# Designing a minibinder against dynein axonemal light chain 1

An exposed tryptophan marks this site on dynein axonemal light chain 1, near an open strand edge and a polar loop. The binder is a 68-residue miniprotein.

Target sequence: MDSRKLSLSTNNIDKIAGISGMKNLKILALGRNNIKFLTGLDAVAETLEQLWISYNLIEKLNGIEKLQKLKIFYASNNKIKDWTEVARLGNLPLLEDLLLKGNPIKRDDMDMEVYKREVIKRVPTLQILDGEFVAGYEDEDENDDDGDEGENKED

Starting binder: SPPKPEIYLAEDGSLVALLRDEDGEVAFMMVVAPDKTEEEVAANLAEARRMGADIPPSVTAEKVLARR

Co-folded model of the target and the binder:
Amino acid sequence: MDSRKLSLSTNNIDKIAGISGMKNLKILALGRNNIKFLTGLDAVAETLEQLWISYNLIEKLNGIEKLQKLKIFYASNNKIKDWTEVARLGNLPLLEDLLLKGNPIKRDDMDMEVYKREVIKRVPTLQILDGEFVAGYEDEDENDDDGDEGENKED
Amino acid sequence: SPPKPEIYLAEDGSLVALLRDEDGEVAFMMVVAPDKTEEEVAANLAEARRMGADIPPSVTAEKVLARR
Repeated sequence: MDSRKLSLSTNNIDKIAGISGMKNLKILALGRNNIKFLTGLDAVAETLEQLWISYNLIEKLNGIEKLQKLKIFYASNNKIKDWTEVARLGNLPLLEDLLLKGNPIKRDDMDMEVYKREVIKRVPTLQILDGEFVAGYEDEDENDDDGDEGENKED
Repeated sequence: SPPKPEIYLAEDGSLVALLRDEDGEVAFMMVVAPDKTEEEVAANLAEARRMGADIPPSVTAEKVLARR
């Protein structure tokens, strides 16, 4: 079945498979599964713009670099703890909206401003981090309403 | 008016919901594994709406699961 938007959330998936026929896929939701690795995405890498993969078991982001059209990456509540993994996201030229809250990379004893600065340093294309506009890019609209205008708004 | 989703029961007991656009192409697809609770399916429907799927409010988790 070929579609532009696919949800496989909450399906006890441990490996991403069976999506090679989705040649027009732009948005893939895989939230609340048991995924550890980002394998299986090569076939959709040329079209995929959004990956919603929160509440999984991902520690390493190997392969994320292939998703060159990715604009939104939601990976909250995973197992990401190494800043080298966050640095991989810096290879994504269009990435503008990132959700990393609930990962070990933000330690409990780490100041929120330190965490945000470390992410932004590694991902210079970023406009929104954890639902908030980021400082440090040359966008005069950074003082706008804090409402998230992205497609990932709740409700 | 919003398009009505097509709901299919697969051989493994999964439900597949499809929404088509005006040209008849599949714009959205959702897979619901056989063991999902009504609450989990309701969460999946809310997620689908956040993804921009035009699912009518009258399509509830209860109605999706009734296809089984």

All structures and outcomes here are predictions, untested by experiment.

The binder's third strand pairs with target K5 and S7 through the backbones of A27, M29 and V31, while its first helix runs from target T10 to the tryptophan, W52. Mutations are always in the binder. Each variant is built on and compared with the best design so far, called the reference.

## 1. A27M

A27M is expected to be a much weaker binder than the starting design. This third-strand position keeps its backbone hydrogen bond to target K5, but binder D21 loses its salt bridge to target R4, and binder V26 and M29 lose their packing against target S3 and M1. Despite new contacts nearby, the longer side chain may unsettle this end of the interface.

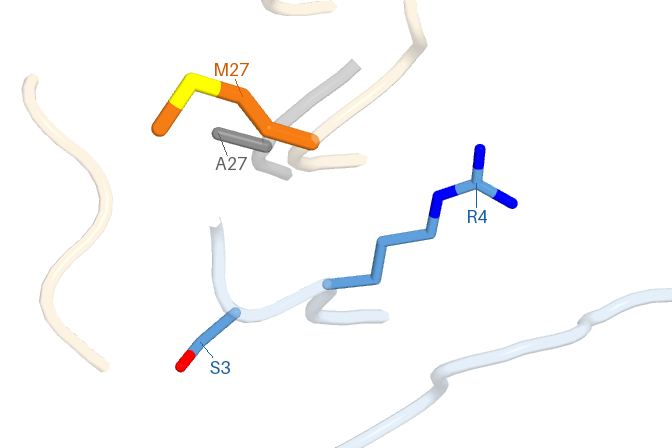
A27M beside target S3 and R4, with the old side chain gray, the new one orange and target residues blue. In every panel, a dashed line is a polar contact in that particular model; some don't hold up in repeat predictions, and the text doesn't count them.

## 2. L18M and R50E

With L18M and R50E, predicted binding is essentially unchanged, and neither is kept. Methionine gives position 18, in the second strand, a new contact with target M1. In the helix, glutamate rests against target W52 as arginine does, suggesting that this contact needs no positive charge.

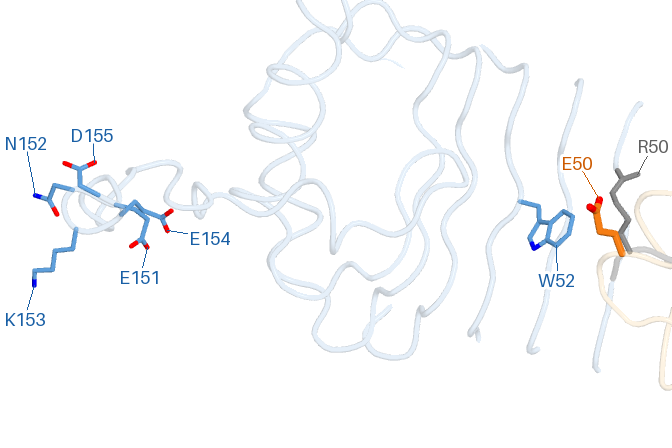
R50E with target W52 and E151 through D155.

## 3. A33G and G52P

A33G with G52P scores far below the reference, and the binder cannot be placed reliably. Both are loop positions: in the reference, A33 lies against target N11 and hydrogen-bonds to it through the backbone, while G52 grazes target K5. Glycine could loosen the first loop, or proline could strain the second.

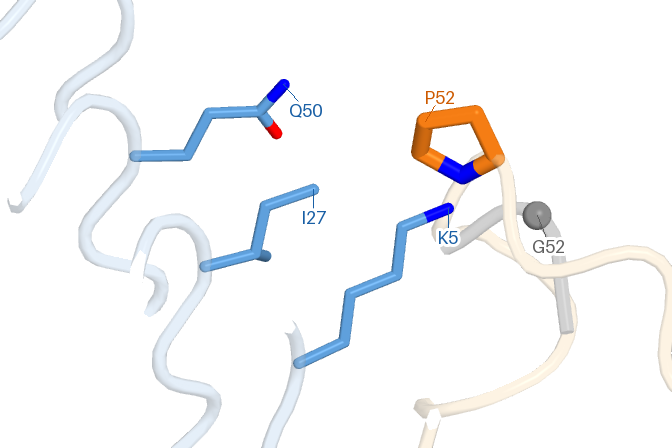
G52P near target K5, I27 and Q50.

## 4. F28Y and M29F

Predicted binding is much weaker with F28Y and M29F, and no dependable complex emerges. In the reference's pairing strand, F28 covers target K5 and S7, while M29 nestles among target M1, L6 and M22. A rigid ring may fit poorly where flexible methionine sits, though tyrosine's added hydroxyl could also be responsible.

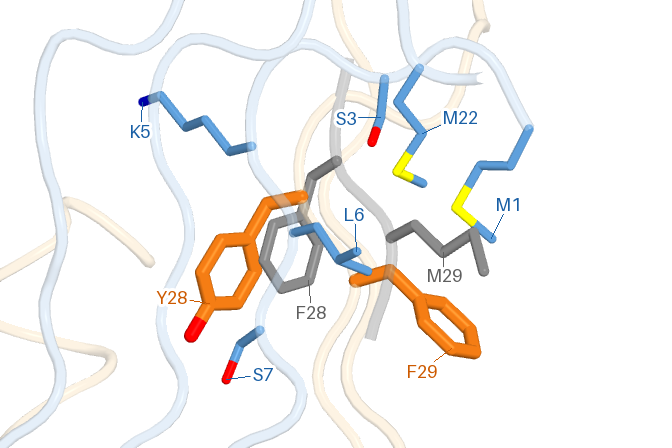
F28Y and M29F with target M1, S3, K5, L6, S7 and M22.

## 5. A43E

A43E comes out ahead in the prediction and becomes the reference. Neither side chain at this helix position holds a lasting contact with the target. Nearby, binder N44 gains a hydrogen bond to target T10, while binder K36 loses one to that residue's backbone. The benefit seems indirect, and this exchange does not clearly explain it.

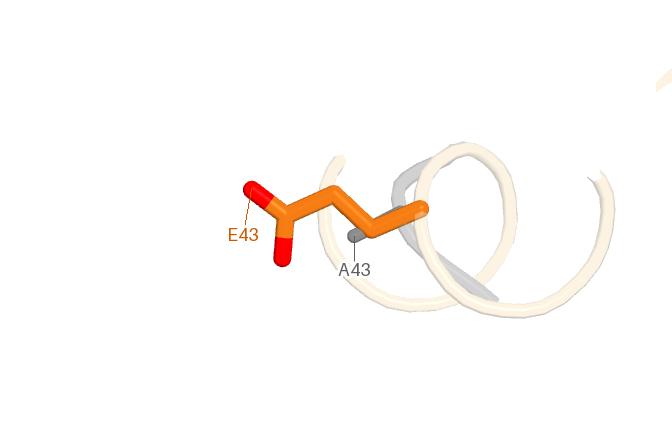
A43E, with no target residue close enough to draw.

## 6. D21F and M29D

D21F and M29D are expected to reduce affinity sharply, leaving the binder's placement uncertain. The first removes the loop carboxylate that pairs with target R4. The second puts a charge on the strand where methionine meets hydrophobic target M1, L6 and M22. Either could be costly.

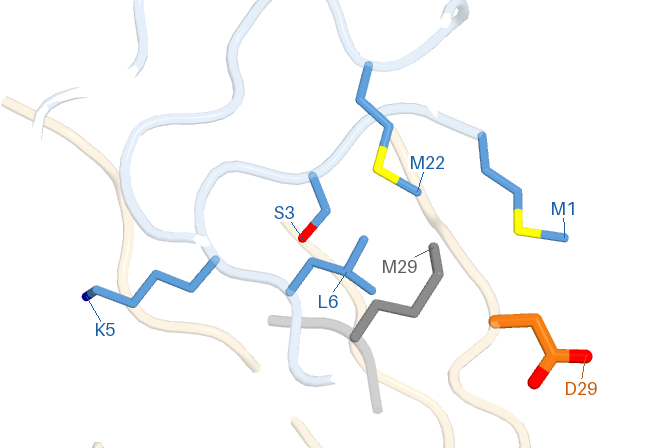
M29D overlaid on the reference pose, with target M1, S3, K5, L6 and M22.

## 7. V32Q and E47Y

The variant carrying V32Q and E47Y falls far behind in the prediction and docks differently. In the reference helix, E47 hydrogen-bonds to target S9 and leans on W52; tyrosine only brushes target W52, S54, Y74 and L99. Position 32, ending the third strand, trades a glancing contact with target N11 for one with N33. Losing the glutamate may dislodge the helix, but this pair does not isolate it.

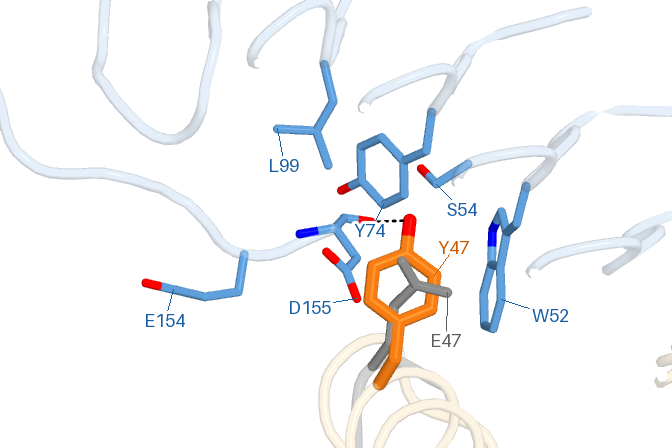
E47Y near target W52, S54, Y74 and L99, with the reference binder overlaid on the variant's pose.

## 8. F28D and K36R

F28D with K36R is expected to be a far weaker binder, with no well-defined docking. Aspartate removes the ring that covers target K5 and S7, and is also poorly suited to strands. In the loop, arginine keeps the charge of K36 but may not reproduce its hydrogen bonds to target S9 and N11.

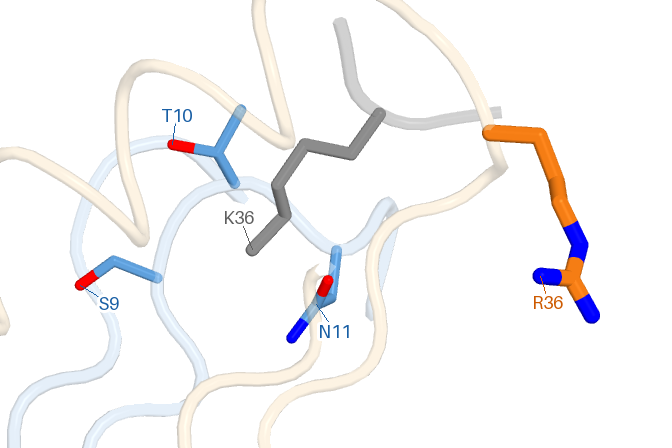
K36R overlaid on the reference pose, with target S9, T10 and N11.

## 9. I55L

I55L scores below the reference. This loop position has no persistent target contact before or after, so the altered branching may act through the binder's own packing. Binder K36 loses its hydrogen bond to target N11, and binder E43 and E47 come close to the like-charged target D155. These changes may outweigh a new bond from binder N44 to the backbone of target S9.

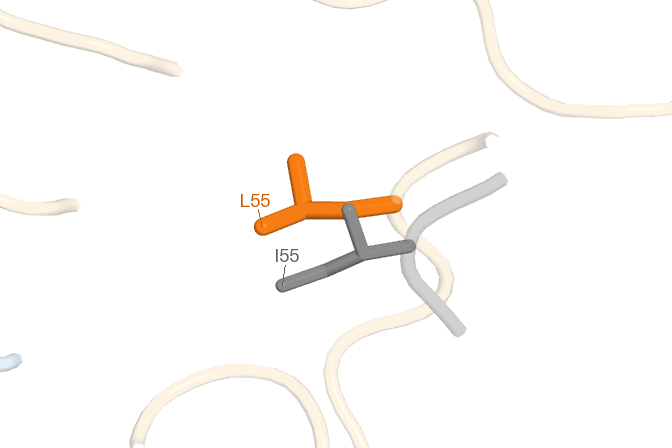
I55L, with no target residue within drawing range.

## 10. P5V and N44D

Predicted binding is stronger with P5V and N44D, and both carry forward. In the helix, aspartate keeps asparagine's hydrogen bond to target T10, settles against S9 and forms a salt bridge with R32. Binder E47 now also pairs with target R32, and binder K36 regains its bond to the backbone of target T10. Two acids meeting one arginine is a plausible explanation, although P5V, in a loop without lasting target contact, may contribute.

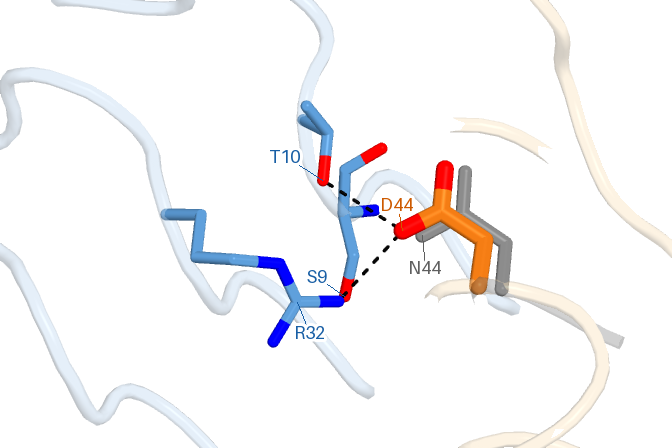
N44D with target S9, T10 and R32.

## 11. A33R and K36A

Together, A33R and K36A are expected to enhance affinity, and this variant becomes the reference. Alanine gives up the lysine's contacts with target S9, T10 and N11. In the same binder loop, R33 preserves its position's contacts with target N11 and adds a hydrogen bond to the backbone of T10. Arginine may take over part of the lysine's role from a better position, but neither mutation is tested alone.

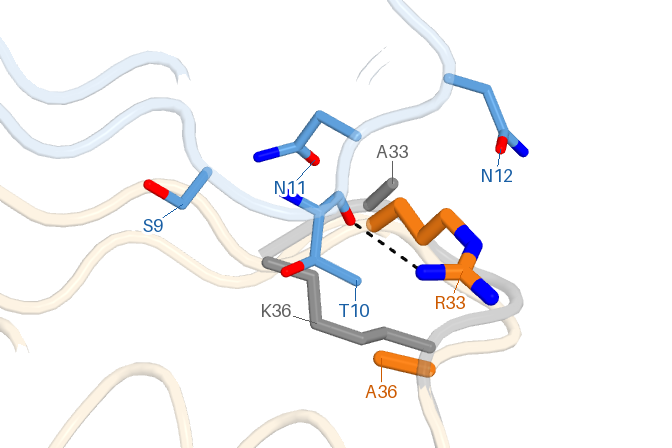
A33R and K36A beside target S9 through N12.

## 12. F28W and D44E

F28W with D44E scores far below the reference and yields no trustworthy arrangement of the chains. Both mutations enlarge a side chain while keeping its character. Tryptophan may crowd the strand contact at target K5 and S7, or glutamate may overreach the spot where aspartate meets target S9, T10 and R32.

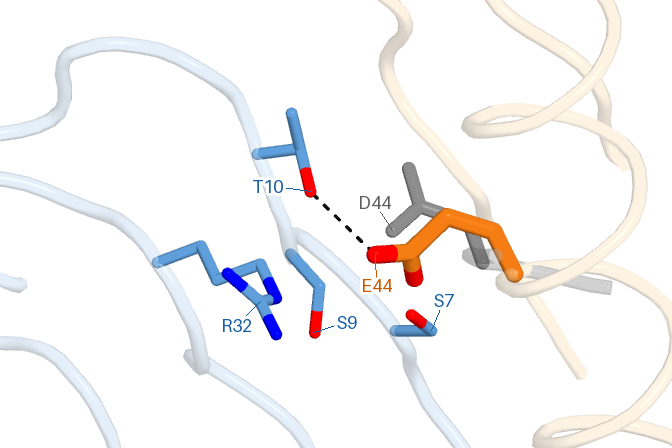
D44E with target S7, S9, T10 and R32.

## 13. V32I and R33Q

V32I and R33Q come out about level in the prediction, so the reference stands. Isoleucine, like valine, only skims target N11. Glutamine reproduces arginine's contacts with target T10 and N11, suggesting that hydrogen bonding matters more than charge in this loop position.

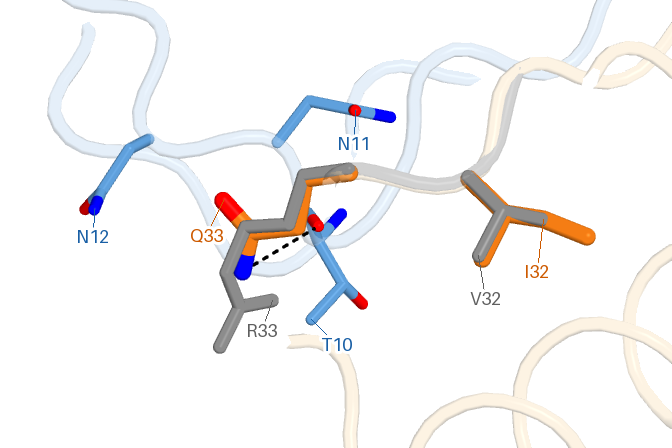
V32I and R33Q beside target T10, N11 and N12.

## 14. E47Y

E47Y alone is expected to reduce affinity greatly. The helix loses its hydrogen bond to target S9, its salt bridge to R32 and its contact with W52, and the binder shifts to a pose with the tyrosine against target Y74. A bulky neutral ring apparently cannot replace this carboxylate, which could also account for variant 7.

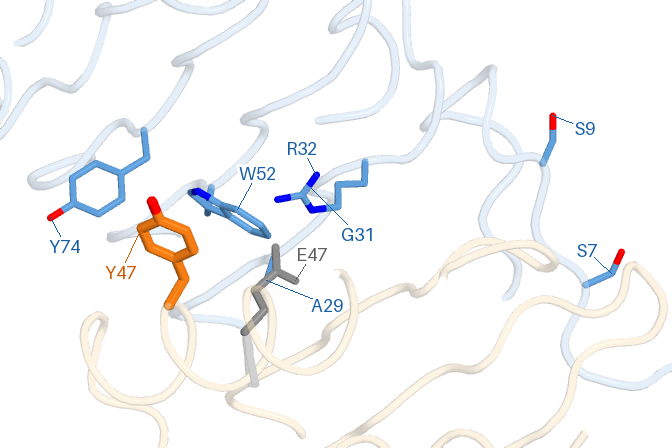
E47Y among target S7, S9, A29, G31, R32, W52 and Y74.

## 15. V26I

V26I scores about the same as the reference and is not kept. In the loop before the pairing strand, isoleucine retains the contact with target S3 and also reaches M1. Extra contact with the target's N-terminus seems to add little, as in variant 2.

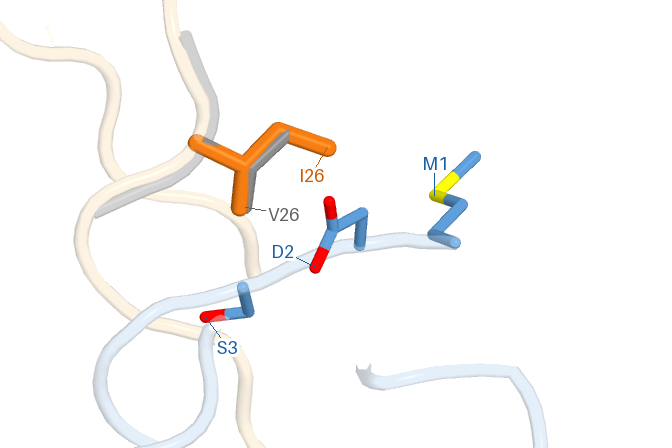
V26I beside target M1, D2 and S3.

## 16. R33Q and E47Q

Predicted binding is far weaker with R33Q and E47Q, and the binder sits differently. Binder Q47 lies against target W52 and Y74 without the bonds to S9 and R32. Binder Q33 leaves target T10 and N11 for faint contacts with R32, N33 and N34. Since R33Q is tolerated in variant 13, the lost negative charge at position 47 is the likelier cause.

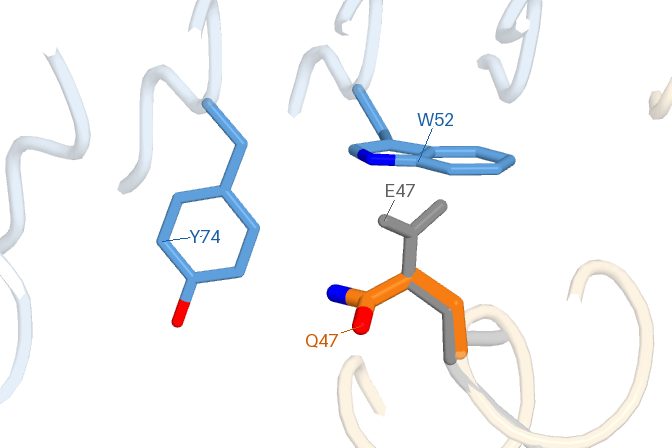
E47Q near target W52 and Y74, with the reference binder overlaid on the variant's pose.

## 17. F28P

F28P comes out far behind in the prediction, without a credible binding mode. Proline removes the aromatic surface that meets target K5 and S7. It also lacks a backbone NH and restricts the chain's shape, so it probably distorts the strand between binder A27 and M29, which both pair with the target.

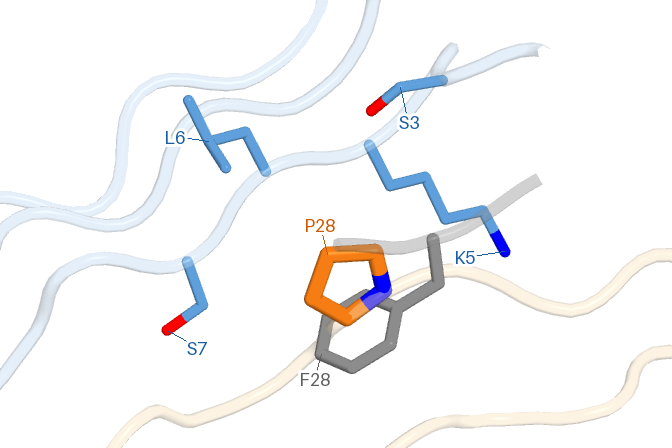
F28P with target S3, K5, L6 and S7.

## 18. E25N

E25N leaves predicted affinity about where it is and is not adopted. The loop glutamate makes only marginal contact with target R4, and asparagine makes none that persists. This charge appears dispensable.

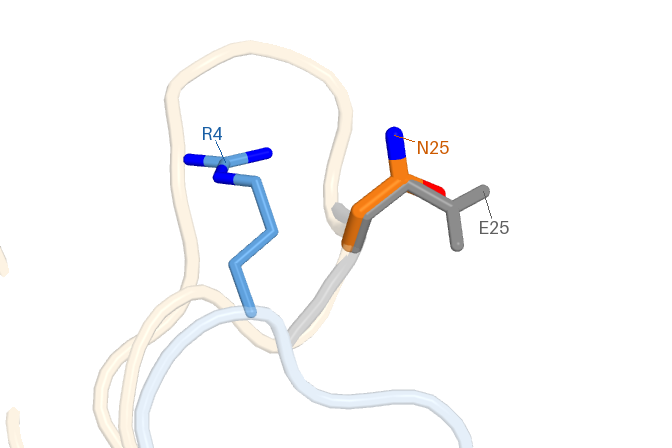
E25N near target R4.

## 19. V32Y and D44R

V32Y with D44R is expected to be a much weaker binder. Tyrosine, like valine, hardly meets target N11. Binder R44 forms hydrogen bonds to target S7 and S9, but both helix salt bridges to target R32 disappear, as does the packing of binder M30 on target S7. The new bonds probably cannot compensate for reversing a charge beside the target's arginine.

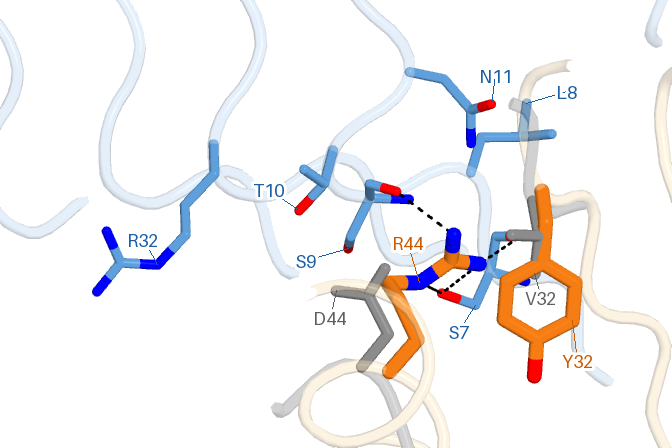
V32Y and D44R with target S7 through N11 and R32.

## The final design

The best design is variant 11, which carries P5V, A33R, K36A, A43E and N44D. It is expected to be a much stronger binder than the starting design, and its interface is modelled with confidence.

Final binder: SPPKVEIYLAEDGSLVALLRDEDGEVAFMMVVRPDATEEEVAEDLAEARRMGADIPPSVTAEKVLARR

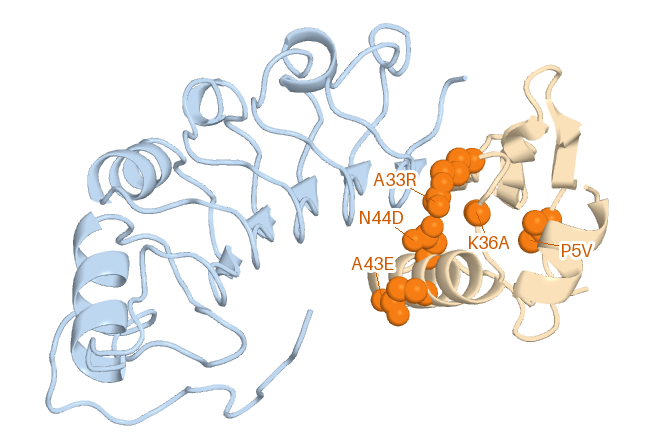
The final complex, with the target pale blue, the binder pale orange and side chains that differ from the start as orange spheres.

## What this target wants from a binder

The predictions favor an intact strand at binder positions 27 to 31, paired with target K5 and S7. Small alanine suits position 27, phenylalanine at 28 covers the paired residues, and flexible, hydrophobic methionine at 29 meets target M1 and L6. Nearby, binder D21 supplies an acid for target R4.

On the helix, they favor two acids facing target R32: aspartate at 44, which also bonds to target T10, and glutamate at 47, which also meets target S9 and W52. Binder M51 provides hydrophobic cover for target I27, A29 and W52. In the loop before the helix, a long hydrogen-bond donor at 33, arginine or glutamine, suits target T10 and N11 alongside alanine at 36. The models also prefer glutamate at 43, without a direct contact.

The clearest things to avoid, each predicted to weaken binding on its own, are A27M, F28P, E47Y and, less severely, I55L. Paired mutations also argue against neutralizing position 47, reversing the charge at 44, making the other substitutions tried at 28 and 29, or combining A33G with G52P. Binder positions 18, 25, 26 and 50 tolerate the changes tried, with no predicted gain.